The target, L-aspartate dehydrogenase from Pseudomonadota, had the sequence: MTRQGKPLVLERRAVGMGEIRVAIAGLGAIGLQVARRIDAGDIEKMVLTAVSARDQAKAQRAIASLRKPPKLLPLEQLAEEADVVVECVPAAHFLAAAEGPIRLGRIFMPLSVGALLNHMHLVDLARETGARIVVPSGAILGLDAVRAVAEGNVHSVRLITRKPPAGLAGAPLLVEKGISVEGLKEPLKVFSGTAREAAKGFPANLNVSVALSLAGIGPDRTDVEVWADPTVTHNTHTIIVRSDSSQLTMTIENIPSAENPRTGVITPLSVIAALRRLTSPLVVGT

The starting design, an 83-residue minibinder, had the sequence: DELSEEDEEEMEEGMEEFLDDYGDEYKEALGDEYSEELLREFYRYQYMVFVKGIRFSPKELRKYVKKFKGFQEVEWENHPDYF

Folding the sequences together gives this model.
């Protein structure tokens, strides 16, 4: 029975029951693509309510073109206006983006998952507040299979990343170690270590290794290799798992974005897919 | 080795989006070492390497690595999906 003769469903069921408020931290290429998809109604039951960006004037112009312009808020206030906060900021700003949503028990969806490894206390906090940290697949796939085998005995997890040599030329670790990738005729392994070691050496650059480690058997037991490989044209990731339940070999070759050549086209799509999963009546994959 | 006319159009469109999305980050990080002209050249280098898979001679690669050292440091330190 409703108050004053209105049906109970009039308690704004379409608004209160059906709508999930999404905020986006950062309106670079990825954040803006996600914003546009939500604003267009592409993700059932989601509305874009707030965004944060450093360049206020640019952000205001970008959101003015949307069907329902969101509020432009400081980063630390996004979670007050949202049920889900998507993080699309540089890794240096990860903690500032993460604390609010987690303290308020929201869903926090980070792209800079590599930074999370240095802030694992946030997982404990999420447990206490009821928040959820939902990591999109980003530039890698197969995390559902990895999560499944991790419920049993896993013997080894290895990530092999291959890049064209020019894509690694001048990387800080290669310069520090004096490793040259010029004129390579054969693949050269330029890094080998655990995901924890990789995250220290490349805190903003190996999100895929951290995502894999968190889905699987942890950063101290996940092996990572990086190869300068003259035989590939695109960034290629291979996951190899040996376990009691399955032997997994999964490979992805990422098609680069013209707008952001170092990033795969799949990365913003993985965020959209992760958001859609939150409200979908049919969920496939574990 | 040469970009097609279609590739040049794609690159120019992507370049403007890249500058619009990330130009201020590079300008802030690099200070006096920044120019928009250098950022455009850096974008073209990235497009050739990552989008088209163009392979440079060792001499060319050394030249670009030296020329764009500061720009690559911004990418390596701050771009979440670089690897």
């Amino acid at each position: 029975m409703t108050r004053q003769g209105k049906p109970l469903v009039l308690e704004r069921r379409a608004v209160g029951m059906g709508e999930i408020r999404v905020a986006i931290a950062g309106l670079g290429a990825i954040g803006l693509q996600v914003a546009r998809r939500i604003d267009a109604g592409d993700i059932e039951k989601m509305v874009l309510t707030a965004v944060s960006a450093r360049d206020q004037a640019k952000a205001q112009r970008a959101i003015a073109s949307l069907r329902k312009p969101p509020k432009l808020l400081p980063l630390e206030q996004l979670a007050e206006e949202a049920d889900v906060v998507v993080e699309c900021v540089p890794a240096a700003h990860f903690l500032a983006a993460a604390e609010g949503p987690i303290r308020l028990g929201r869903i926090f969806m980070p792209l800079s998952v590599g930074a999370l490894l240095n802030h694992m206390h946030l997982v404990d906090l999420a447990r206490e507040t009821g928040a959820r940290i939902v990591v999109p697949s980003g530039a890698i796939l197969g995390l559902d299979a990895v999560r499944a085998v991790a419920e049993g005995n896993v013997h080894s997890v290895r990530l092999i990343t291959r890049k064209p040599p020019a894509g690694l030329a001048g990387a800080p670790l290669l310069v520090e170690k004096g490793i040259s990738v010029e004129g390579l005729k054969e693949p050269l392994k330029v890094f080998s270590g655990t995901a924890r070691e990789a995250a220290k050496g490349f805190p903003a650059n190996l999100n895929v290794s951290v995502a894999l480690s968190l889905a699987g058997i942890g950063p101290d037991r996940t092996d990572v290799e990086v190869w300068a490989d003259p035989t590939v044209t695109h960034n290629t990731h291979t996951i190899i798992v040996r376990s009691d339940s399955s032997q997994l070999t999964m490979t992805i070759e990422n098609i680069p974005s013209a707008e952001n050549p170092r990033t795969g086209v799949i990365t913003p799509l993985s965020v959209i897919a992760a958001l859609r999963r939150l409200t979908s009546p049919l969920v496939v994959g574990t | 080795d040469e970009l097609s006319e279609e590739d040049e159009e794609e690159m120019e469109e992507g370049m403007e989006e890249f500058l619009d999305d990330y130009g201020d980050e590079y300008k802030e990080a690099l200070g006096d070492e920044y120019s928009e002209e250098l950022l455009r050249e850096f974008y073209r280098y990235q497009y050739m390497v990552f989008v088209k898979g163009i392979r440079f001679s060792p001499k060319e690669l050394r030249k670009y690595v030296k020329k764009f050292k500061g720009f690559q440091e911004v990418e390596w330190e701050n771009h979440p999906d670089y690897f």

The site combined a target loop from Asn254 to Gly264, a stretch from Lys163 to Pro172 rich in small residues, and nearby segments around Ala29, Asn205 and His237. The binder met it with three helices and a C-terminal tail. Every statement about binding here rests on a computed assessment of the interface, and neither structures nor outcomes were measured. Each step applied two swaps to the best design so far, called the baseline.

The first step changed glutamate 17 to histidine and phenylalanine 83 to tyrosine, and gave a comparable predicted binder. Histidine lay against the target's Glu259, as glutamate had. Tyrosine gained a hydrogen bond to the target's Lys163 but gave up phenylalanine's contacts with Leu168, Asn205 and Leu206, perhaps an even trade. Neither swap was kept.

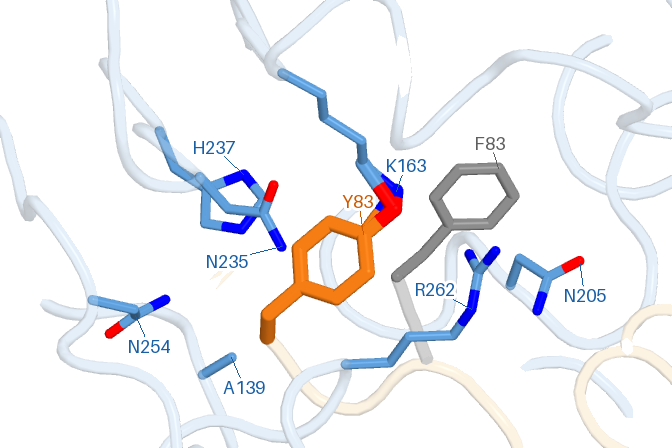
Phenylalanine 83 to tyrosine near the target's Lys163 and Asn235, with the old binder laid onto the new pose, the old side chain gray, the new one orange and target residues blue. Throughout, dashed lines are the polar contacts of just the one model drawn; some don't hold up in repeat predictions, and the text doesn't count them.

Swapping glycine 14 to alanine and arginine 55 to lysine also left predicted binding about level. Alanine, in the first helix, settled against the target's Ala258, while the binder's Glu10 lost that contact. Lysine preserved arginine's hydrogen bond to the target backbone at Pro230. The starting design remained the baseline.

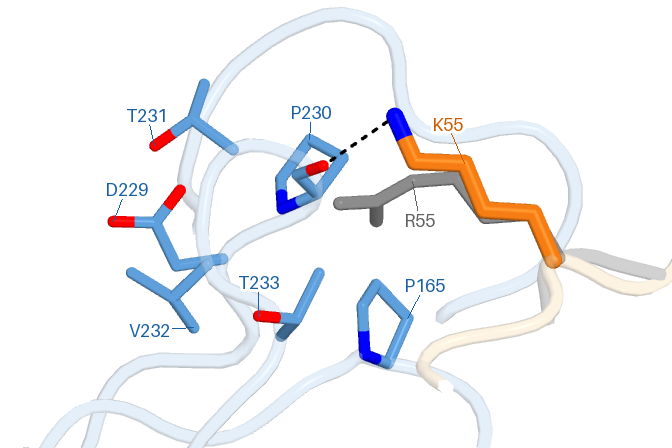
Arginine 55 to lysine beside the target's Asp229, Pro230 and Thr231.

Aspartate 21 to tryptophan, with valine 65 to tyrosine, made a poorer predicted binder. Aspartate had formed a salt bridge with the target's Lys58 and a hydrogen bond to its Ala29 backbone, and valine had rested on its Ala169. Neither new ring could be placed reliably, so crowding was only a possible explanation. Both swaps were dropped.

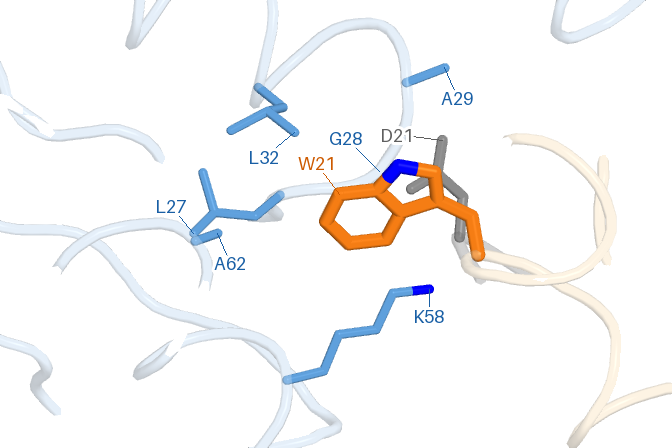
Aspartate 21 to tryptophan near the target's Gly28, Ala29 and Lys58.

With glutamate 75 changed to methionine and tyrosine 82 to aspartate, the design was a better predicted binder and became the baseline. Methionine, in the third helix, stayed against the target's Arg262 without glutamate's salt bridge. In the tail, tyrosine had lain on the target's Asn205 and Arg262, whereas aspartate formed a salt bridge with Lys163 and hydrogen bonds with Asn235 and His237. A short carboxylate plausibly suited this polar cluster, although the effects of the two swaps could not be separated.

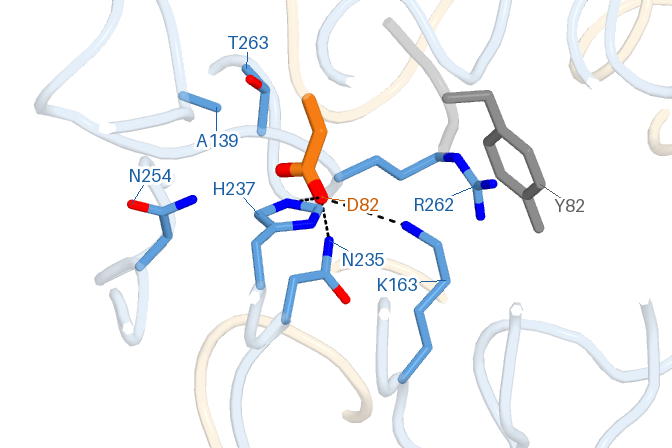
Tyrosine 82 to aspartate among the target's Lys163, Asn235 and His237, with the old binder laid onto the new pose.

Glycine 14 to alanine, now paired with phenylalanine 50 to arginine, yielded a poorer predicted binder and was set aside. Alanine touched the target's Ala258 and Glu259. In the second helix, phenylalanine had covered the target's Gly167, Asn235, Pro261 and Arg262. Arginine added a hydrogen bond to the Gly167 backbone but brought a positive charge close to Arg262. Since the alanine had been tolerated earlier, repulsion seemed the likelier cause.

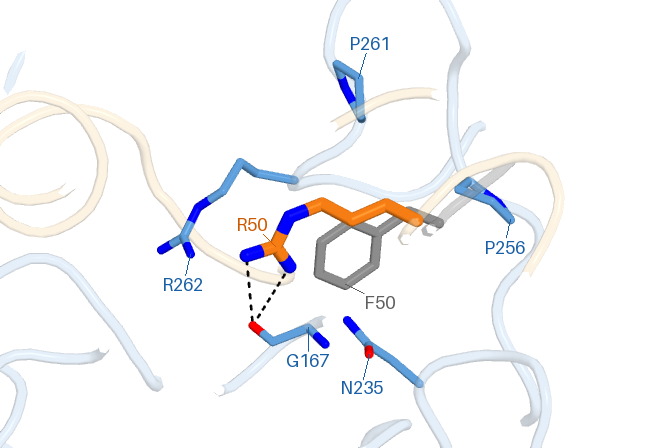
Phenylalanine 50 to arginine beside the target's Gly167, Pro261 and Arg262.

The next step combined phenylalanine 50 to arginine with proline 80 to glycine, and the result was again a poorer predicted binder. Arginine made the same backbone hydrogen bond, this time lying near the target's positive Lys163. Neither proline nor glycine had much contact with the target, though glycine may have loosened the tail. The baseline stood.

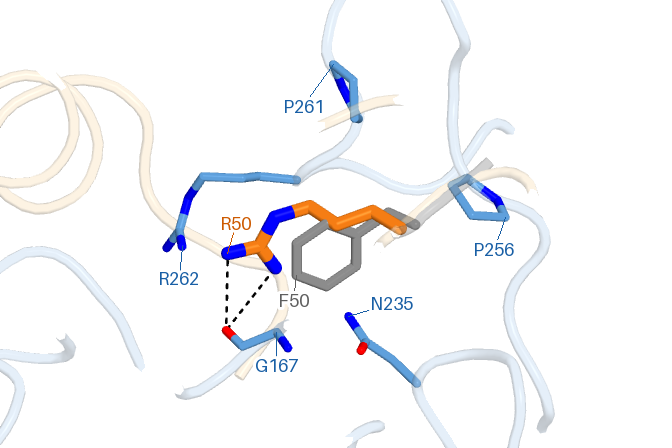
Phenylalanine 50 to arginine, with the target's Gly167, Asn235 and Arg262.

Changing glutamine 46 to glutamate and methionine 75 to alanine produced a better predicted binder, and both swaps were carried forward. Glutamate, in the second helix, kept glutamine's contact with the target's Pro261 and added a salt bridge to Arg262. Alanine still touched Arg262 despite its smaller size. That arginine thus regained an acidic partner, a plausible source of the gain, though neither swap was tested alone.

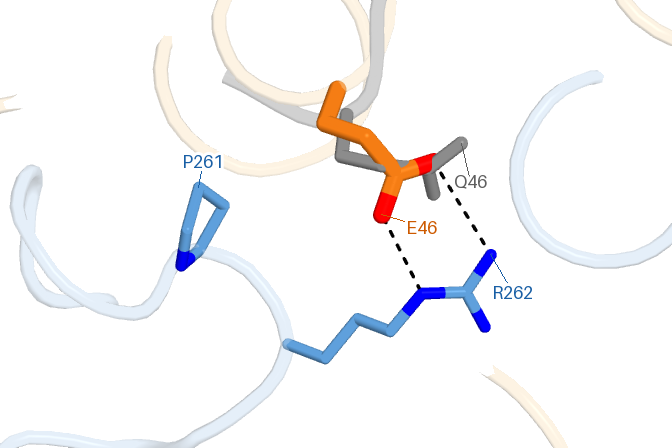
Glutamine 46 to glutamate beside the target's Pro261 and Arg262.

Aspartate 21 to tyrosine and glutamate 46 to arginine together gave a far poorer predicted binder, which was discarded. In the baseline, the backbone of Asp21 had hydrogen-bonded to the target's Lys58, and Glu46 had paired with its Arg262. The positions of both replacements were uncertain. Reversing the charge beside Arg262 would be expected to turn attraction into repulsion, but the large ring at position 21 may also have contributed.

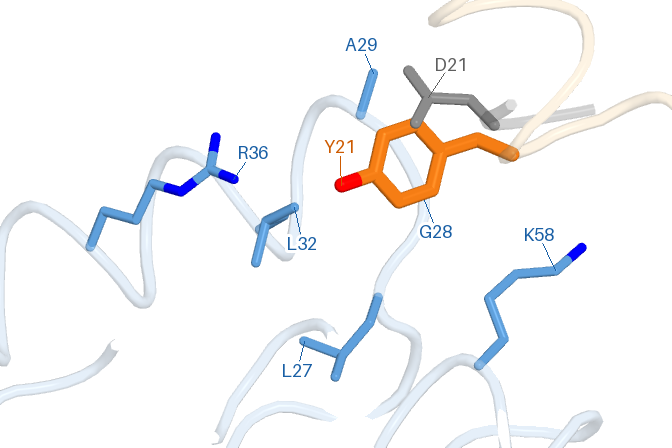
Aspartate 21 to tyrosine near the target's Ala29, Leu32 and Lys58.

When valine 49 was changed to alanine and phenylalanine 50 to arginine, the design was a better predicted binder and replaced the baseline. Alanine retained valine's contact with the target's Ala166. Arginine lay along the target's Pro261 and Arg262, as the ring had, and again bonded to the Gly167 backbone. It still faced a like charge, but the binder now carried Glu46 one helical turn away, which may have offset the repulsion. This would explain why arginine had fared badly alongside Gln46, although Ala49 or Ala75 could also have mattered.

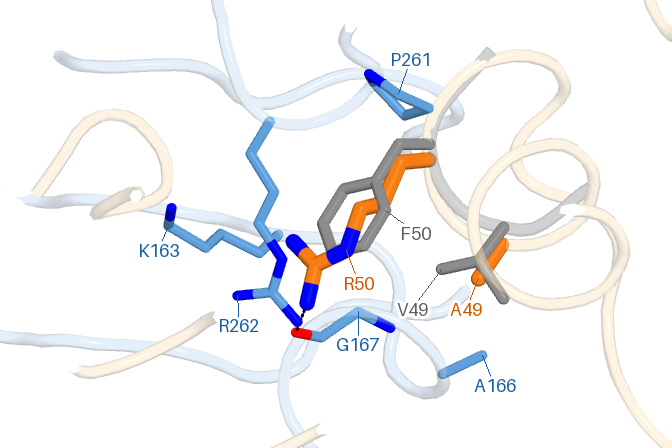
Phenylalanine 50 to arginine and valine 49 to alanine near the target's Ala166, Gly167 and Arg262.

Returning arginine 50 to phenylalanine while swapping valine 65 to threonine made a poorer predicted binder. Phenylalanine kept the packing but could not supply the hydrogen bond to the target's Gly167. The more polar threonine only grazed the target's Ala169 and Gly170, where valine had sat closely. Either loss could have counted, and the binder kept Arg50 and Val65.

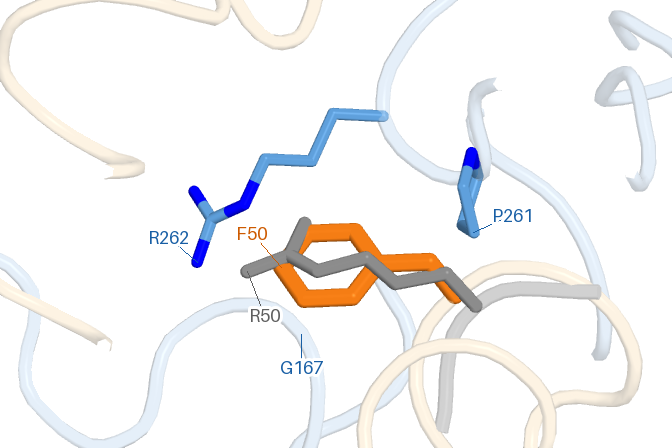
Arginine 50 to phenylalanine beside the target's Gly167, Pro261 and Arg262.

Alanine 75 to tyrosine, with aspartate 81 to tyrosine, left a much poorer predicted binder, and neither swap was retained. Tyr75 still lay on the target's Arg262. Tyr81, however, made little contact, whereas aspartate had formed a salt bridge with the target's Lys163 and a hydrogen bond with Asn235. Losing these links was the most visible explanation, though added bulk at position 75 could not be excluded.

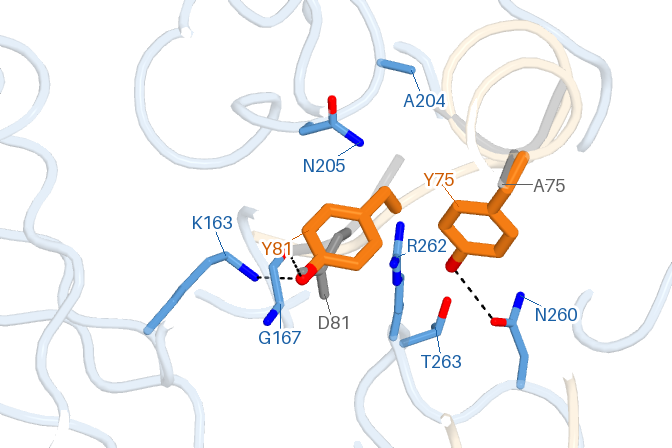
Aspartate 81 to tyrosine and alanine 75 to tyrosine, with the target's Lys163, Ala204 and Arg262.

After swapping glutamate 17 to threonine and proline 80 to asparagine, the design was neither a better nor a poorer predicted binder. Threonine removed a negative charge beside the target's Glu259 while staying in contact. Asparagine hydrogen-bonded to the target's Asn207 and, through its backbone, to Thr263, where proline had only brushed the surface. The contacts did not explain why these apparent gains brought no benefit, and the baseline was unchanged.

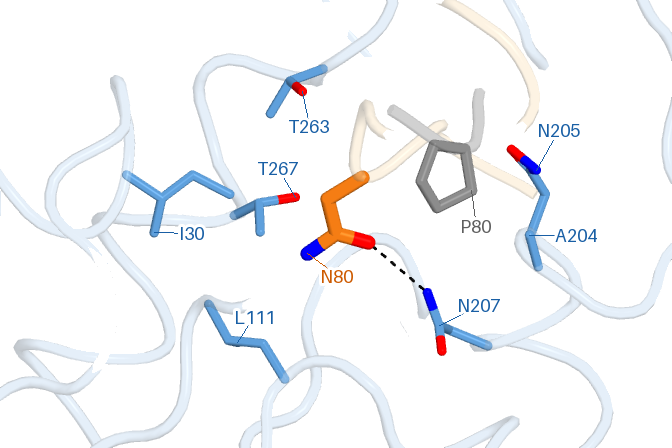
Proline 80 to asparagine near the target's Ile30, Asn207 and Thr263.

Glutamate 17 to aspartate and arginine 55 to lysine gave a similar predicted binder, which was not adopted. Both swaps conserved charge. Aspartate remained against the target's like-charged Glu259, and lysine, like arginine in the baseline, scarcely reached its Pro230.

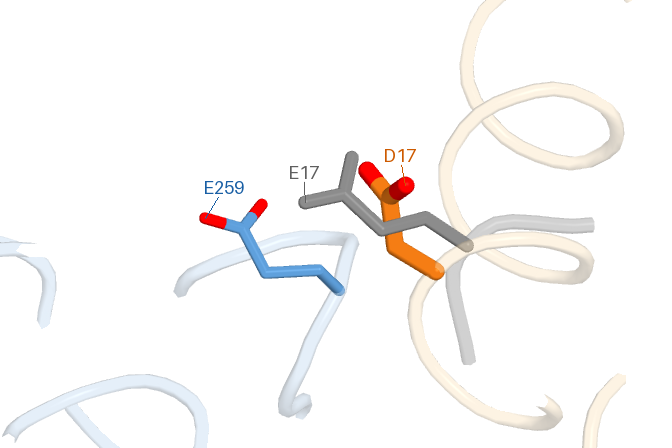
Glutamate 17 to aspartate beside the target's Glu259.

Changing valine 65 to phenylalanine and tryptophan 76 to tyrosine, both in the third helix, resulted in a far poorer predicted binder. Phenylalanine kept the contact with the target's Ala169 but exchanged Gly170 for Val181. Tyrosine still covered the target's Gly170 to Pro172, yet lacked tryptophan's hydrogen bond to the Gly170 backbone and its contact with Arg262. The original pair probably fitted this run of small residues more closely, and it was retained.

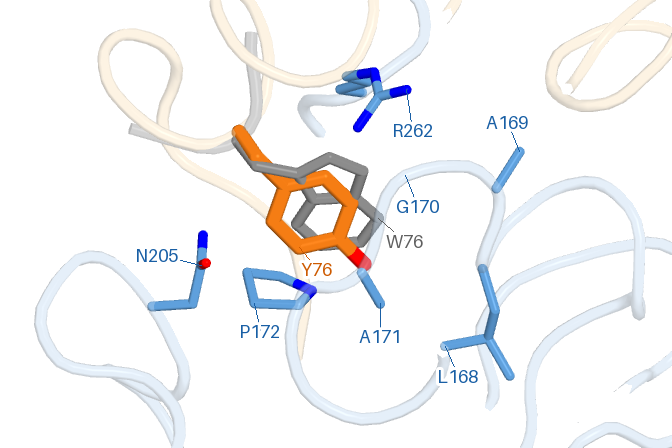
Tryptophan 76 to tyrosine near the target's Gly170, Ala171, Pro172 and Arg262.

Tyrosine 22 to isoleucine, together with aspartate 82 to histidine, gave a poorer predicted binder. Tyrosine had linked the first helix to the target's Ala29 backbone and Asn260 by hydrogen bonds, while isoleucine found no lasting contact. Histidine lost the bonds that Asp82 had made to the target's His237 and Asn254 and only skimmed other residues. Both swaps removed polar contacts, so either could have been responsible, and both were dropped.

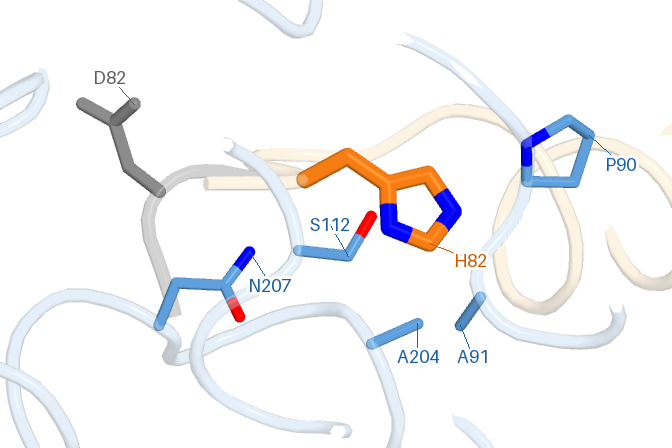
Aspartate 82 to histidine near the target's Ser112, Ala204 and Asn207, with the old binder laid onto the new pose.

The best design overall was therefore that of the ninth step, with the sequence: DELSEEDEEEMEEGMEEFLDDYGDEYKEALGDEYSEELLREFYRYEYMARVKGIRFSPKELRKYVKKFKGFQEVAWENHPDDF

It differed from the start at Glu46, Ala49, Arg50, Ala75 and Asp82. It was a far better predicted binder than the starting design, and its interface was modelled with confidence.

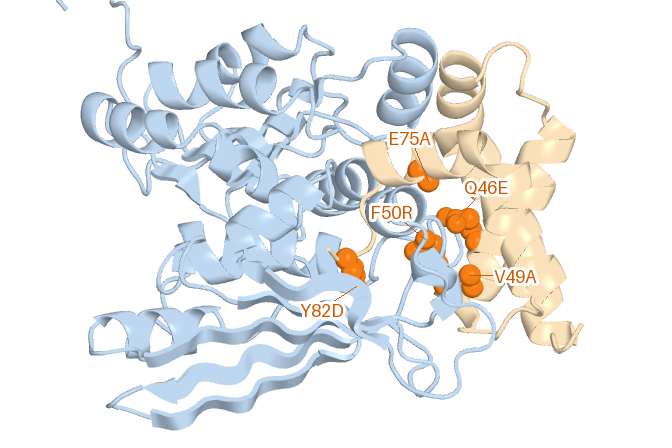
The whole final complex, with the target pale blue, the binder pale orange and the side chains that differ from the start as orange spheres.

Taken together, the predictions favored a binder that met the target's positive charges with acids: glutamate at position 46 for Arg262, and aspartates at 81 and 82 for the polar cluster around Lys163. Arginine at 50, bonding to the target's Gly167 backbone, was favored only in a design that also carried Glu46 and alanines at 49 and 75. The target's Ala169 to Pro172 stretch appeared best matched by a compact, nonpolar valine at 65 and a tryptophan at 76, and its Ala29 and Asn260 by a hydrogen-bonding tyrosine at 22. Binder positions 17 and 55 tolerated the swaps tried. Because swaps always came in pairs, these preferences remained inferences. On that basis, the predictions argued against aromatic rings at 21, 65, 81 or 82, against a positive charge at 46, and against arginine at 50 without an acidic neighbor.